Designing a minibinder for a Frondihabitans DUF3800 protein

The target is a DUF3800 domain-containing protein from Frondihabitans sp. PAMC 28766, or possibly one domain of it: MPKRRVFIDETKAREYLLVAAIIPSHGTDRARQAMRTLLLRGQPRVHMKKESDSRRRKVLSVIAEIQPLVVIYRAGAPHRTDLIRREKCLRAIARDLLADGETHLFIETDETLIRRDRQCLVDALHGAAPTATYEHRTAAAEPLLSIPDAVAWAWARGGDWRRRIEGVVHTAVDV

The starting binder has 67 residues: MKKIIAALEIFFSPDDDNYYAEIQLRPEGGGSSTKHLIRLDTSDPEEAEKIAEEKAEELVKEYREEI

Co-folded model of the target and the binder:
Amino acid sequence: MPKRRVFIDETKAREYLLVAAIIPSHGTDRARQAMRTLLLRGQPRVHMKKESDSRRRKVLSVIAEIQPLVVIYRAGAPHRTDLIRREKCLRAIARDLLADGETHLFIETDETLIRRDRQCLVDALHGAAPTATYEHRTAAAEPLLSIPDAVAWAWARGGDWRRRIEGVVHTAVDV
Amino acid sequence: MKKIIAALEIFFSPDDDNYYAEIQLRPEGGGSSTKHLIRLDTSDPEEAEKIAEEKAEELVKEYREEI
């Protein structure tokens, strides 16, 4: 069993961010249960863009209690497209986190990007660890994917929203 | 008892002149699946196939032991 699980989500509303939330594998069941308690009856996933502010504050409070280690990868204007921005960020995540062979990645599914995401991981394996484990999942199927969604939303909004989660953000990296 | 169903794809990466395997493991009754991405350290397609099949067998055995 890998020692760490990393949950990855993209946002591009204000600037391009790919957000990695790192949780020790032995803590993922507890964290998953905490995120499930946030779901309203019939709600398939927590999605910050669609929540009320009261709910957003509760979501961020639960995330702060879970204490994931979050790294934010930013890609700006020098990159010509969001597709290139995604590739640069995902390669950086893979390079930073896959080297010890003890990390499993969960990437929010975009069916049009499955092969491109794999190529980013292949590139990170070149000259490094010979293996990686990963899967593409939706936040409905893997509630922990709502963590990077919520952190990305709060970070991009700034002000009090960012202050509520900056304690879990280890660093923001420009790629 | 759960069973492991493996899917195997072997592909070549020209950037580092290596074959890679992607091995997907899933429980028979459904549930989450994991993709194992493995650099095979060969540019010979027959050797790549042999190594990839061996790796797939190893992973299926390990997965059953963990369950």
């Amino acid at each position: 069993m890998p020692k760490r699980r990393v949950f990855i989500d993209e946002t591009k509303a204000r600037e391009y961010l790919l957000v990695a939330a790192i949780i020790p594998s032995h803590g993922t069941d507890r964290a998953r249960q905490a995120m499930r308690t946030l779901l309203l009856r019939g709600q398939p996933r927590v999605h910050m863009k669609k929540e009320s502010d009261s709910r957003r504050r509760k979501v961020l409070s639960v995330i702060a209690e879970i204490q994931p280690l979050v790294v934010i990868y930013r890609a700006g204007a020098p990159h010509r497209t969001d597709l290139i921005r995604r590739e640069k960020c995902l390669r950086a995540i893979a390079r930073d986190l896959l080297a010890d062979g003890e990390t499993h990645l969960f990437i929010e599914t975009d069916e049009t990007l499955i092969r491109r995401d794999r190529q980013c991981l292949v590139d990170a394996l070149h000259g490094a660890a010979p293996t990686a484990t990963y899967e593409h999942r939706t936040a409905a199927a893997e509630p922990l994917l709502s963590i990077p969604d919520a952190v990305a939303w709060a970070w991009a909004r700034g002000g009090d929203w960012r202050r509520r989660i900056e304690g879990v953000v280890h660093t923001a990296v420009d790629v | 008892m759960k069973k492991i169903i493996a899917a195997l794809e072997i592909f070549f990466s020209p950037d580092d002149d290596n074959y890679y395997a992607e091995i997907q493991l899933r429980p028979e009754g459904g549930g989450s699946s994991t993709k194992h991405l493995i650099r095979l350290d060969t540019s010979d397609p027959e050797e790549a196939e042999k190594i990839a099949e061996e790796k797939a067998e190893e992973l299926v055995k390990e997965y059953r032991e963990e369950i």

The site on the target comprises a helix carrying Arg118, Leu121, Val122, Leu125 and His126, a loop through Pro130, and a strand from Thr131 to Arg137. The binder's third strand pairs with that strand, while its first two face the helix. Every structure and binding outcome here comes from computation, with no experiment behind it. Each step mutates the parent sequence, meaning the best design so far.

What does Leu37Asn do in the binder's third strand? Computed binding goes down sharply, and the mutation is dropped. Leucine lies against the target's Arg118, Leu121, Val122 and Leu125, whereas the asparagine variant cannot be placed reliably. A polar amide probably suits this greasy patch poorly.

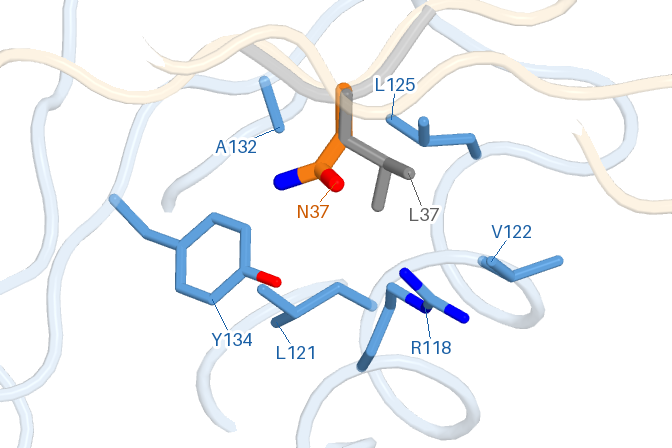
Leu37Asn is overlaid on the parent's pose, with the old side chain gray, the new one orange, and target residues including Leu121, Val122 and Leu125 blue. Throughout, dashed lines are the polar contacts of just the one model drawn; some don't hold up in repeat predictions, and the text doesn't count them.

How do Phe11Leu, Arg39Tyr and Glu66Gln fare together? They score below the parent sequence and are discarded. Leu11 keeps the first strand's contacts with target Arg118 and Val122, and position 66, in the binder's helix, has no lasting contact either way. In the third strand, Tyr39 loses arginine's hydrogen bonds to the target backbone at Leu125 and Ala128, one possible cause.

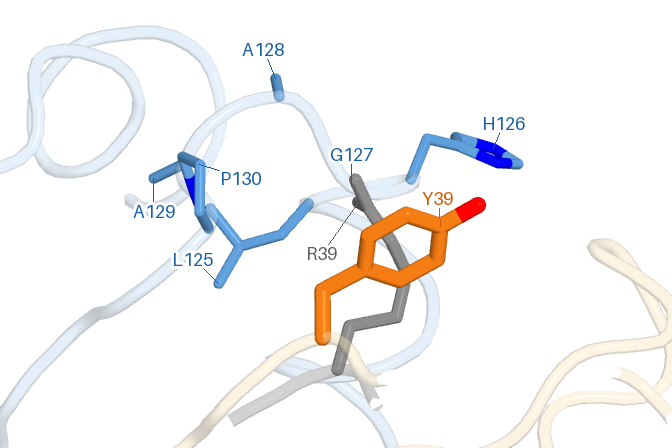
Arg39Tyr is shown beside target residues Leu125 through Pro130.

Does Glu66Asp alone make a difference? Computed binding is essentially level, so Glu66 stays. Neither acid holds a steady contact with the target, which may be why length matters little here.

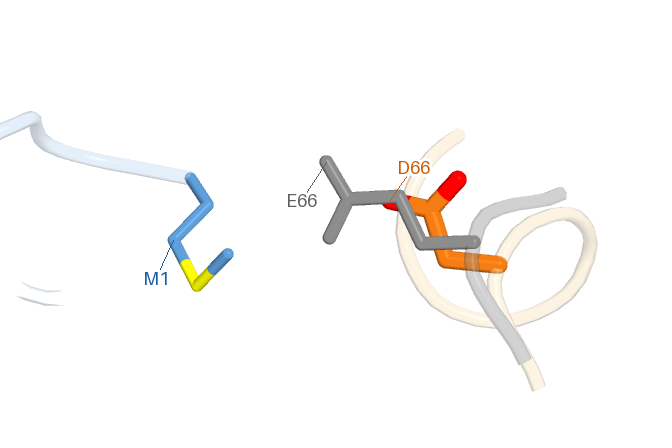
Glu66Asp is shown with target Met1.

What about the same shortening in the second strand, Glu22Asp? It scores about even and is not adopted. Aspartate preserves both the salt bridge to target Arg118 and the hydrogen bond to target Tyr134.

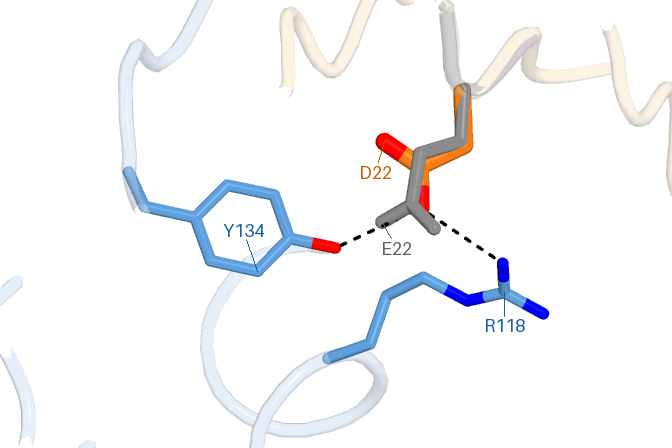
Glu22Asp is shown with target Arg118 and Tyr134.

What follows from Ser13Pro, Tyr20Met and Glu22His? Predicted binding hardly moves, and the parent sequence stands. Pro13 settles against target Val122, while Met20 keeps Val122 but lets go of Leu125. His22 gives up the salt bridge yet still hydrogen-bonds to target Tyr134. Either gains and losses cancel, or that bridge is worth little.

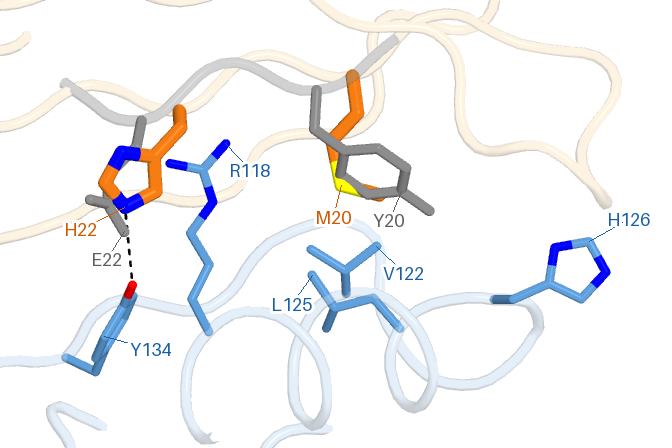
Glu22His and Tyr20Met appear with target Arg118, Val122, Leu125 and Tyr134.

What if position 22 turns nonpolar, with Glu22Leu? The variant is predicted to bind more tightly and becomes the parent sequence. Leucine only grazes target Arg118 and Tyr134, forfeiting the salt bridge and hydrogen bond, so its own contacts do not explain the gain. Binder Lys35 and His36 form new hydrogen bonds to target His136 and Thr133, respectively, suggesting that the paired strands sit together better.

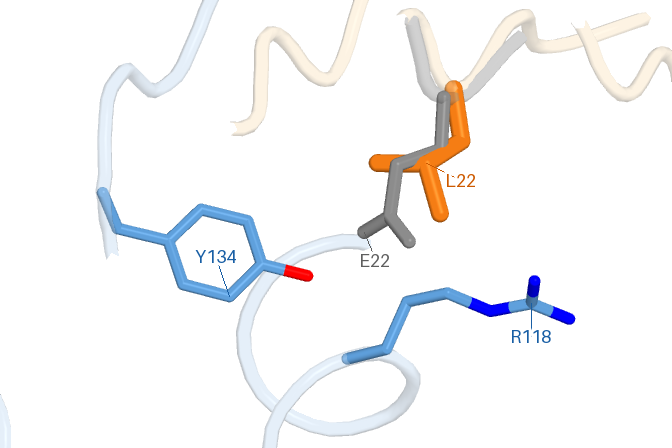
Glu22Leu is shown with target Arg118 and Tyr134.

How do the binder's loops take Asp16Tyr, Ser32His and Ser33Pro? Computed binding goes up, and all three are carried forward. Where Asp16 met only target His126, Tyr16 also covers Val122 and hydrogen-bonds to Asp123. His32 trades serine's hydrogen bond with target Glu135 for one to the backbone of His136, while Pro33 stays peripheral. Binder Asp15 also no longer sits near the like-charged target Asp123. Broader contact and less repulsion may both contribute, but no single mutation can be credited.

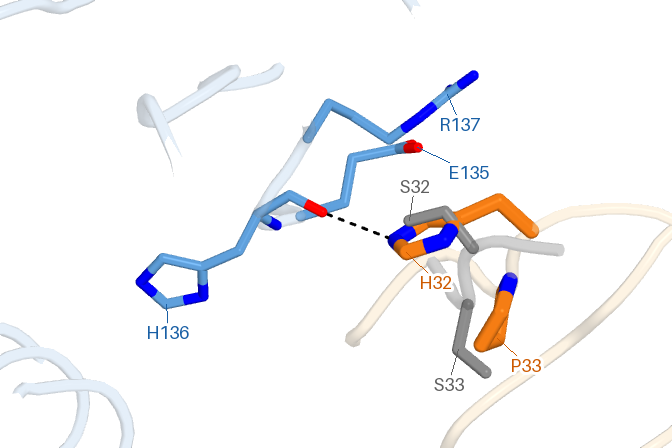
Ser32His and Ser33Pro appear with target Glu135, His136 and Arg137.

What comes of three conservative mutations, Glu9Asp, Asn18Gln and Leu37Val? The result is far inferior by the score, and none is kept. Asp9 retains the salt bridge to target Arg118, and Gln18, like asparagine, only brushes target His126. Val37 touches the target's Leu125, Ala132 and Tyr134 but loses Arg118, Leu121 and Val122. Its shorter reach toward the helix is the likeliest cause, though it is not tested alone.

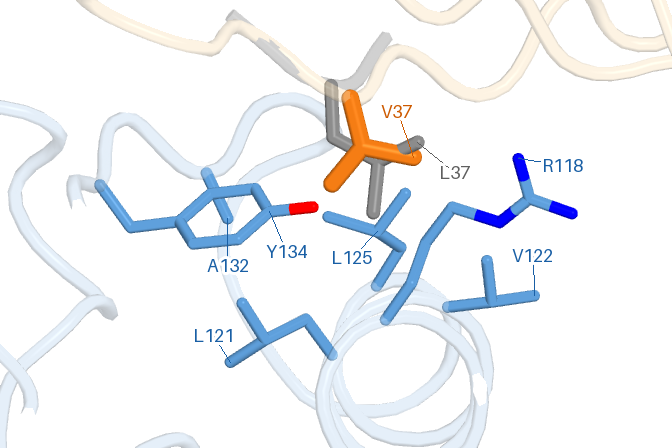
Leu37Val is shown with target residues including Leu121, Val122, Leu125 and Tyr134.

What does Arg39Tyr do by itself? It is expected to hurt, so arginine remains. The backbone hydrogen bond to target Pro130 survives, but the bond to the backbone of target Leu125 goes, and binder Tyr20 and Leu37 lose touch with Leu125 too. Arginine's long, hydrogen-donating side chain seems to secure this end of the target helix.

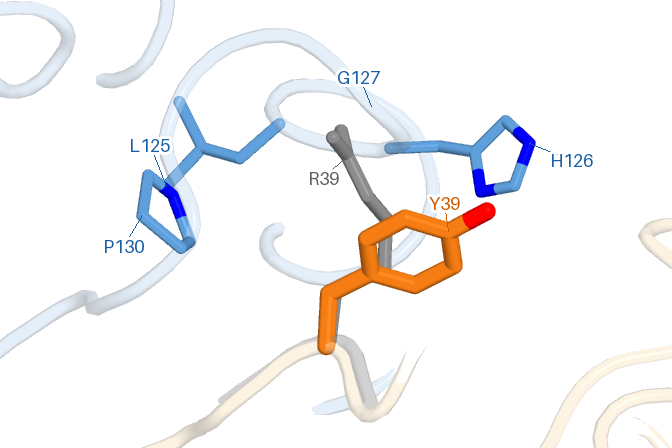
Arg39Tyr appears with target Leu125, His126, Gly127 and Pro130.

Where do Phe11Pro, Tyr16Pro and Glu66Ile lead? This variant is predicted to bind much more weakly and is set aside. Phe11 had rested on target Arg118 and Val122, and Tyr16 on Val122, Asp123 and His126. Neither proline holds a contact, although Ile66 reaches target Met1. Proline also lacks a backbone amide hydrogen, so it may disturb the binder's first strand at position 11.

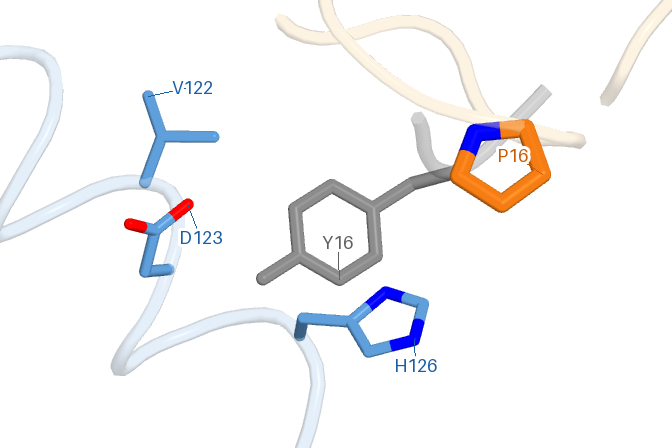
Tyr16Pro is shown with target Val122, Asp123 and His126.

How does the binder respond to Phe11Thr, Leu22Phe and Gly31Lys? It scores above the parent sequence and replaces it. Thr11 largely withdraws from the target helix, and Lys31, in a loop, finds no steady partner. Phe22 lies against target Arg118 as well as Tyr134, where leucine reached only Tyr134. Binder Leu37 also gains contact with Tyr134, though Tyr16 and Tyr20 lose hydrogen bonds. An aromatic ring suits arginine and tyrosine neighbors, making Phe22 a plausible but unproven source of the gain.

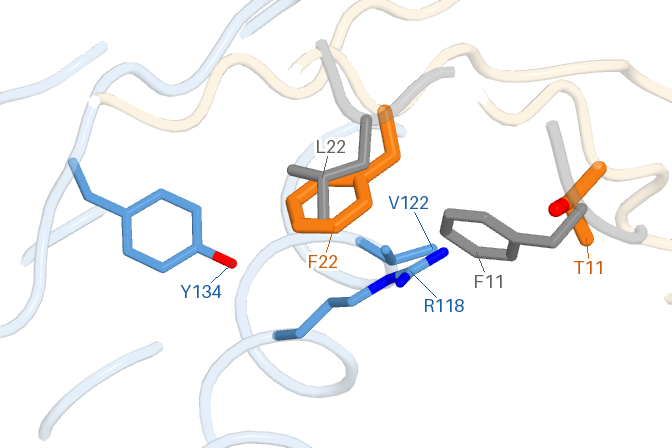
Leu22Phe and Phe11Thr appear with target Arg118, Val122 and Tyr134.

What happens with Phe22Trp, Lys35Gln and Leu37Phe? Computed binding goes down steeply, and the parent sequence is retained. The binder shifts on the target: Trp22 leaves Arg118 and Tyr134 for Val122, while Phe37 abandons Leu121, Val122 and Tyr134 for His126 and Thr131. Gln35 keeps the strand pairing but loses the hydrogen bond to target His136. The larger rings may not fit the original arrangement.

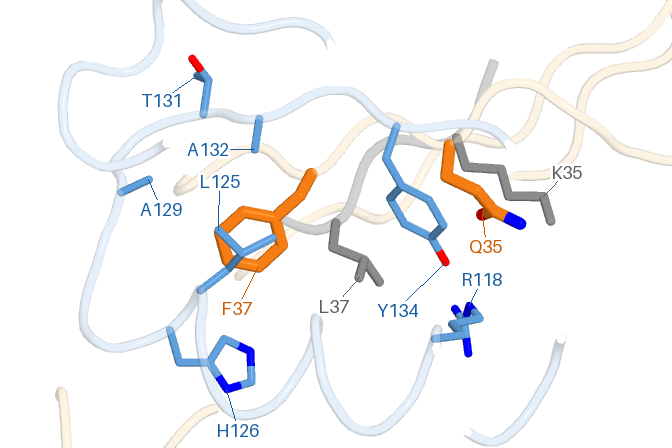
Leu37Phe and Lys35Gln appear with target residues including Leu125, His126, Thr131 and Tyr134.

What is the effect of the basic substitutions Pro33Lys, Arg39Lys and Glu66Arg? Together they are expected to hurt, and they are not taken up. Positions 33 and 66 remain at the fringe. Lys39 preserves the hydrogen bonds to target Leu125 and Pro130 but no longer nestles against the proline, and binder Leu37 exchanges target Leu125 for Arg118. These small differences hint that arginine's shape matters as well as its charge, without settling the cause.

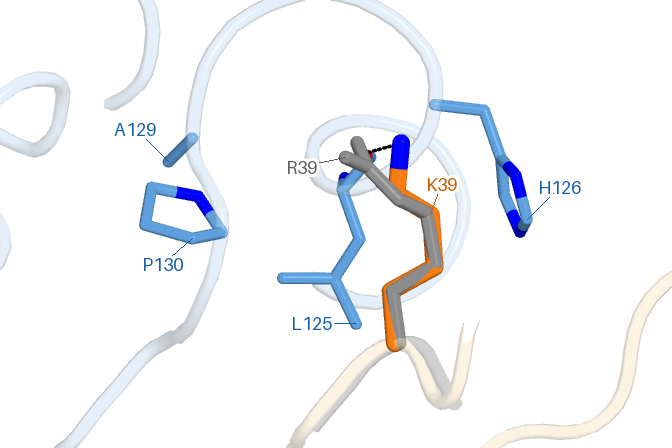
Arg39Lys is shown with target Leu125, His126, Ala129 and Pro130.

How do Ser13Leu, Phe22Tyr and Thr34Asp compare with the parent sequence? They are inferior by the score and are left behind. Leu13 gains contact with target Val122, but Tyr22 loses target Tyr134. In the third strand, Asp34 replaces threonine's hydrogen bond to target Glu135 with a negative charge beside that acid, so repulsion probably contributes.

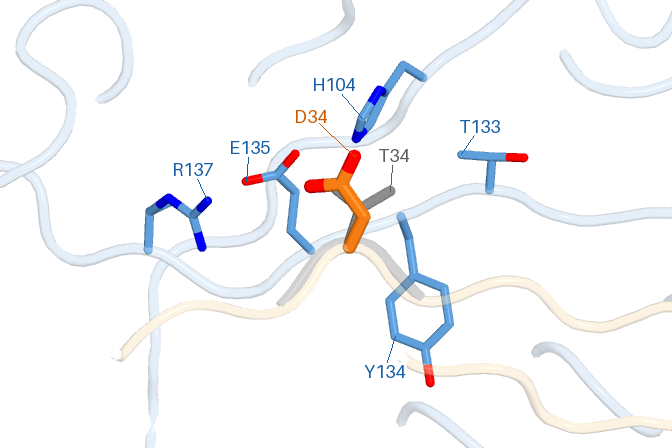
Thr34Asp appears with target residues including His104, Thr133 and Glu135.

What do Pro33Arg, Leu37Asp and Glu66Tyr bring? The variant scores far below the parent sequence and is rejected. No dependable binding arrangement emerges, so its contacts cannot be read. Since Pro33 and Glu66 were marginal, suspicion falls on placing a charge against the target's Leu121, Val122 and Leu125, in line with Leu37Asn.

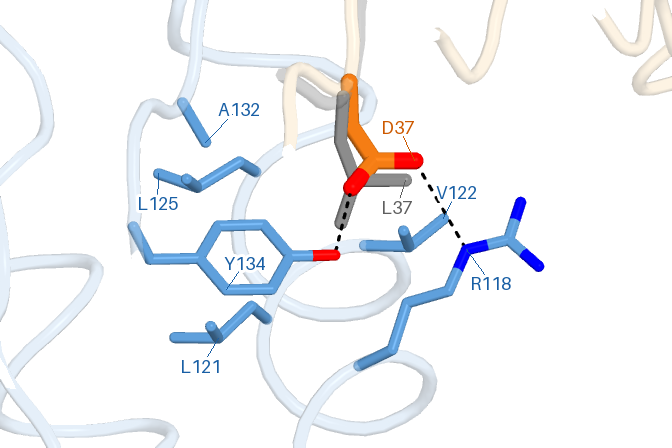
Leu37Asp is shown with target residues including Leu121, Val122 and Leu125.

The best design carries Phe11Thr, Asp16Tyr, Glu22Phe, Gly31Lys, Ser32His and Ser33Pro. It scores far above the start, with a confidently modelled interface: MKKIIAALEITFSPDYDNYYAFIQLRPEGGKHPTKHLIRLDTSDPEEAEKIAEEKAEELVKEYREEI

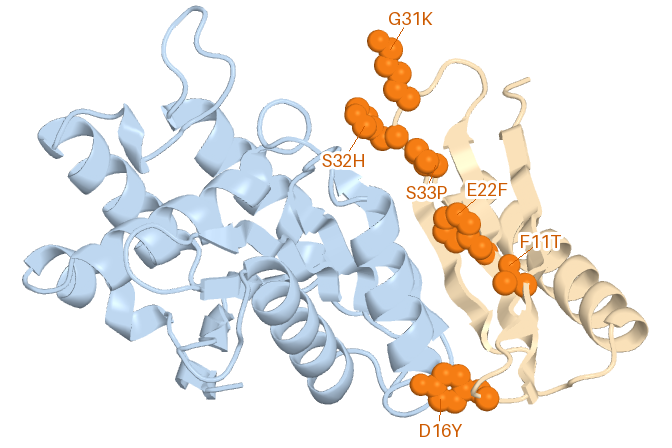
The whole complex shows the target in pale blue and the binder in pale orange, with side chains that differ from the start as orange spheres.

The predictions favor a binder strand whose backbone at positions 35, 37 and 39 pairs with target Tyr134, Ala132 and Pro130. On that strand they favor leucine at 37 for the hydrophobic face of the helix, and arginine at 39 for the backbone of target Leu125. Thr34, Lys35 and His36 supply hydrogen bonds to target Glu135, His136 and Thr133.

Around this core, they favor a nonpolar side chain at 22 beside target Arg118 and Tyr134, with phenylalanine in the best design. That design also sets Tyr16 and Tyr20 against the helix and pairs Glu9 with target Arg118. The predictions argue against a polar residue at 37 and tyrosine at 39. Less certainly, because these mutations come in groups, they also disfavor valine or phenylalanine at 37, lysine at 39, tryptophan or tyrosine at 22, proline at 11 or 16, and an acid at 34.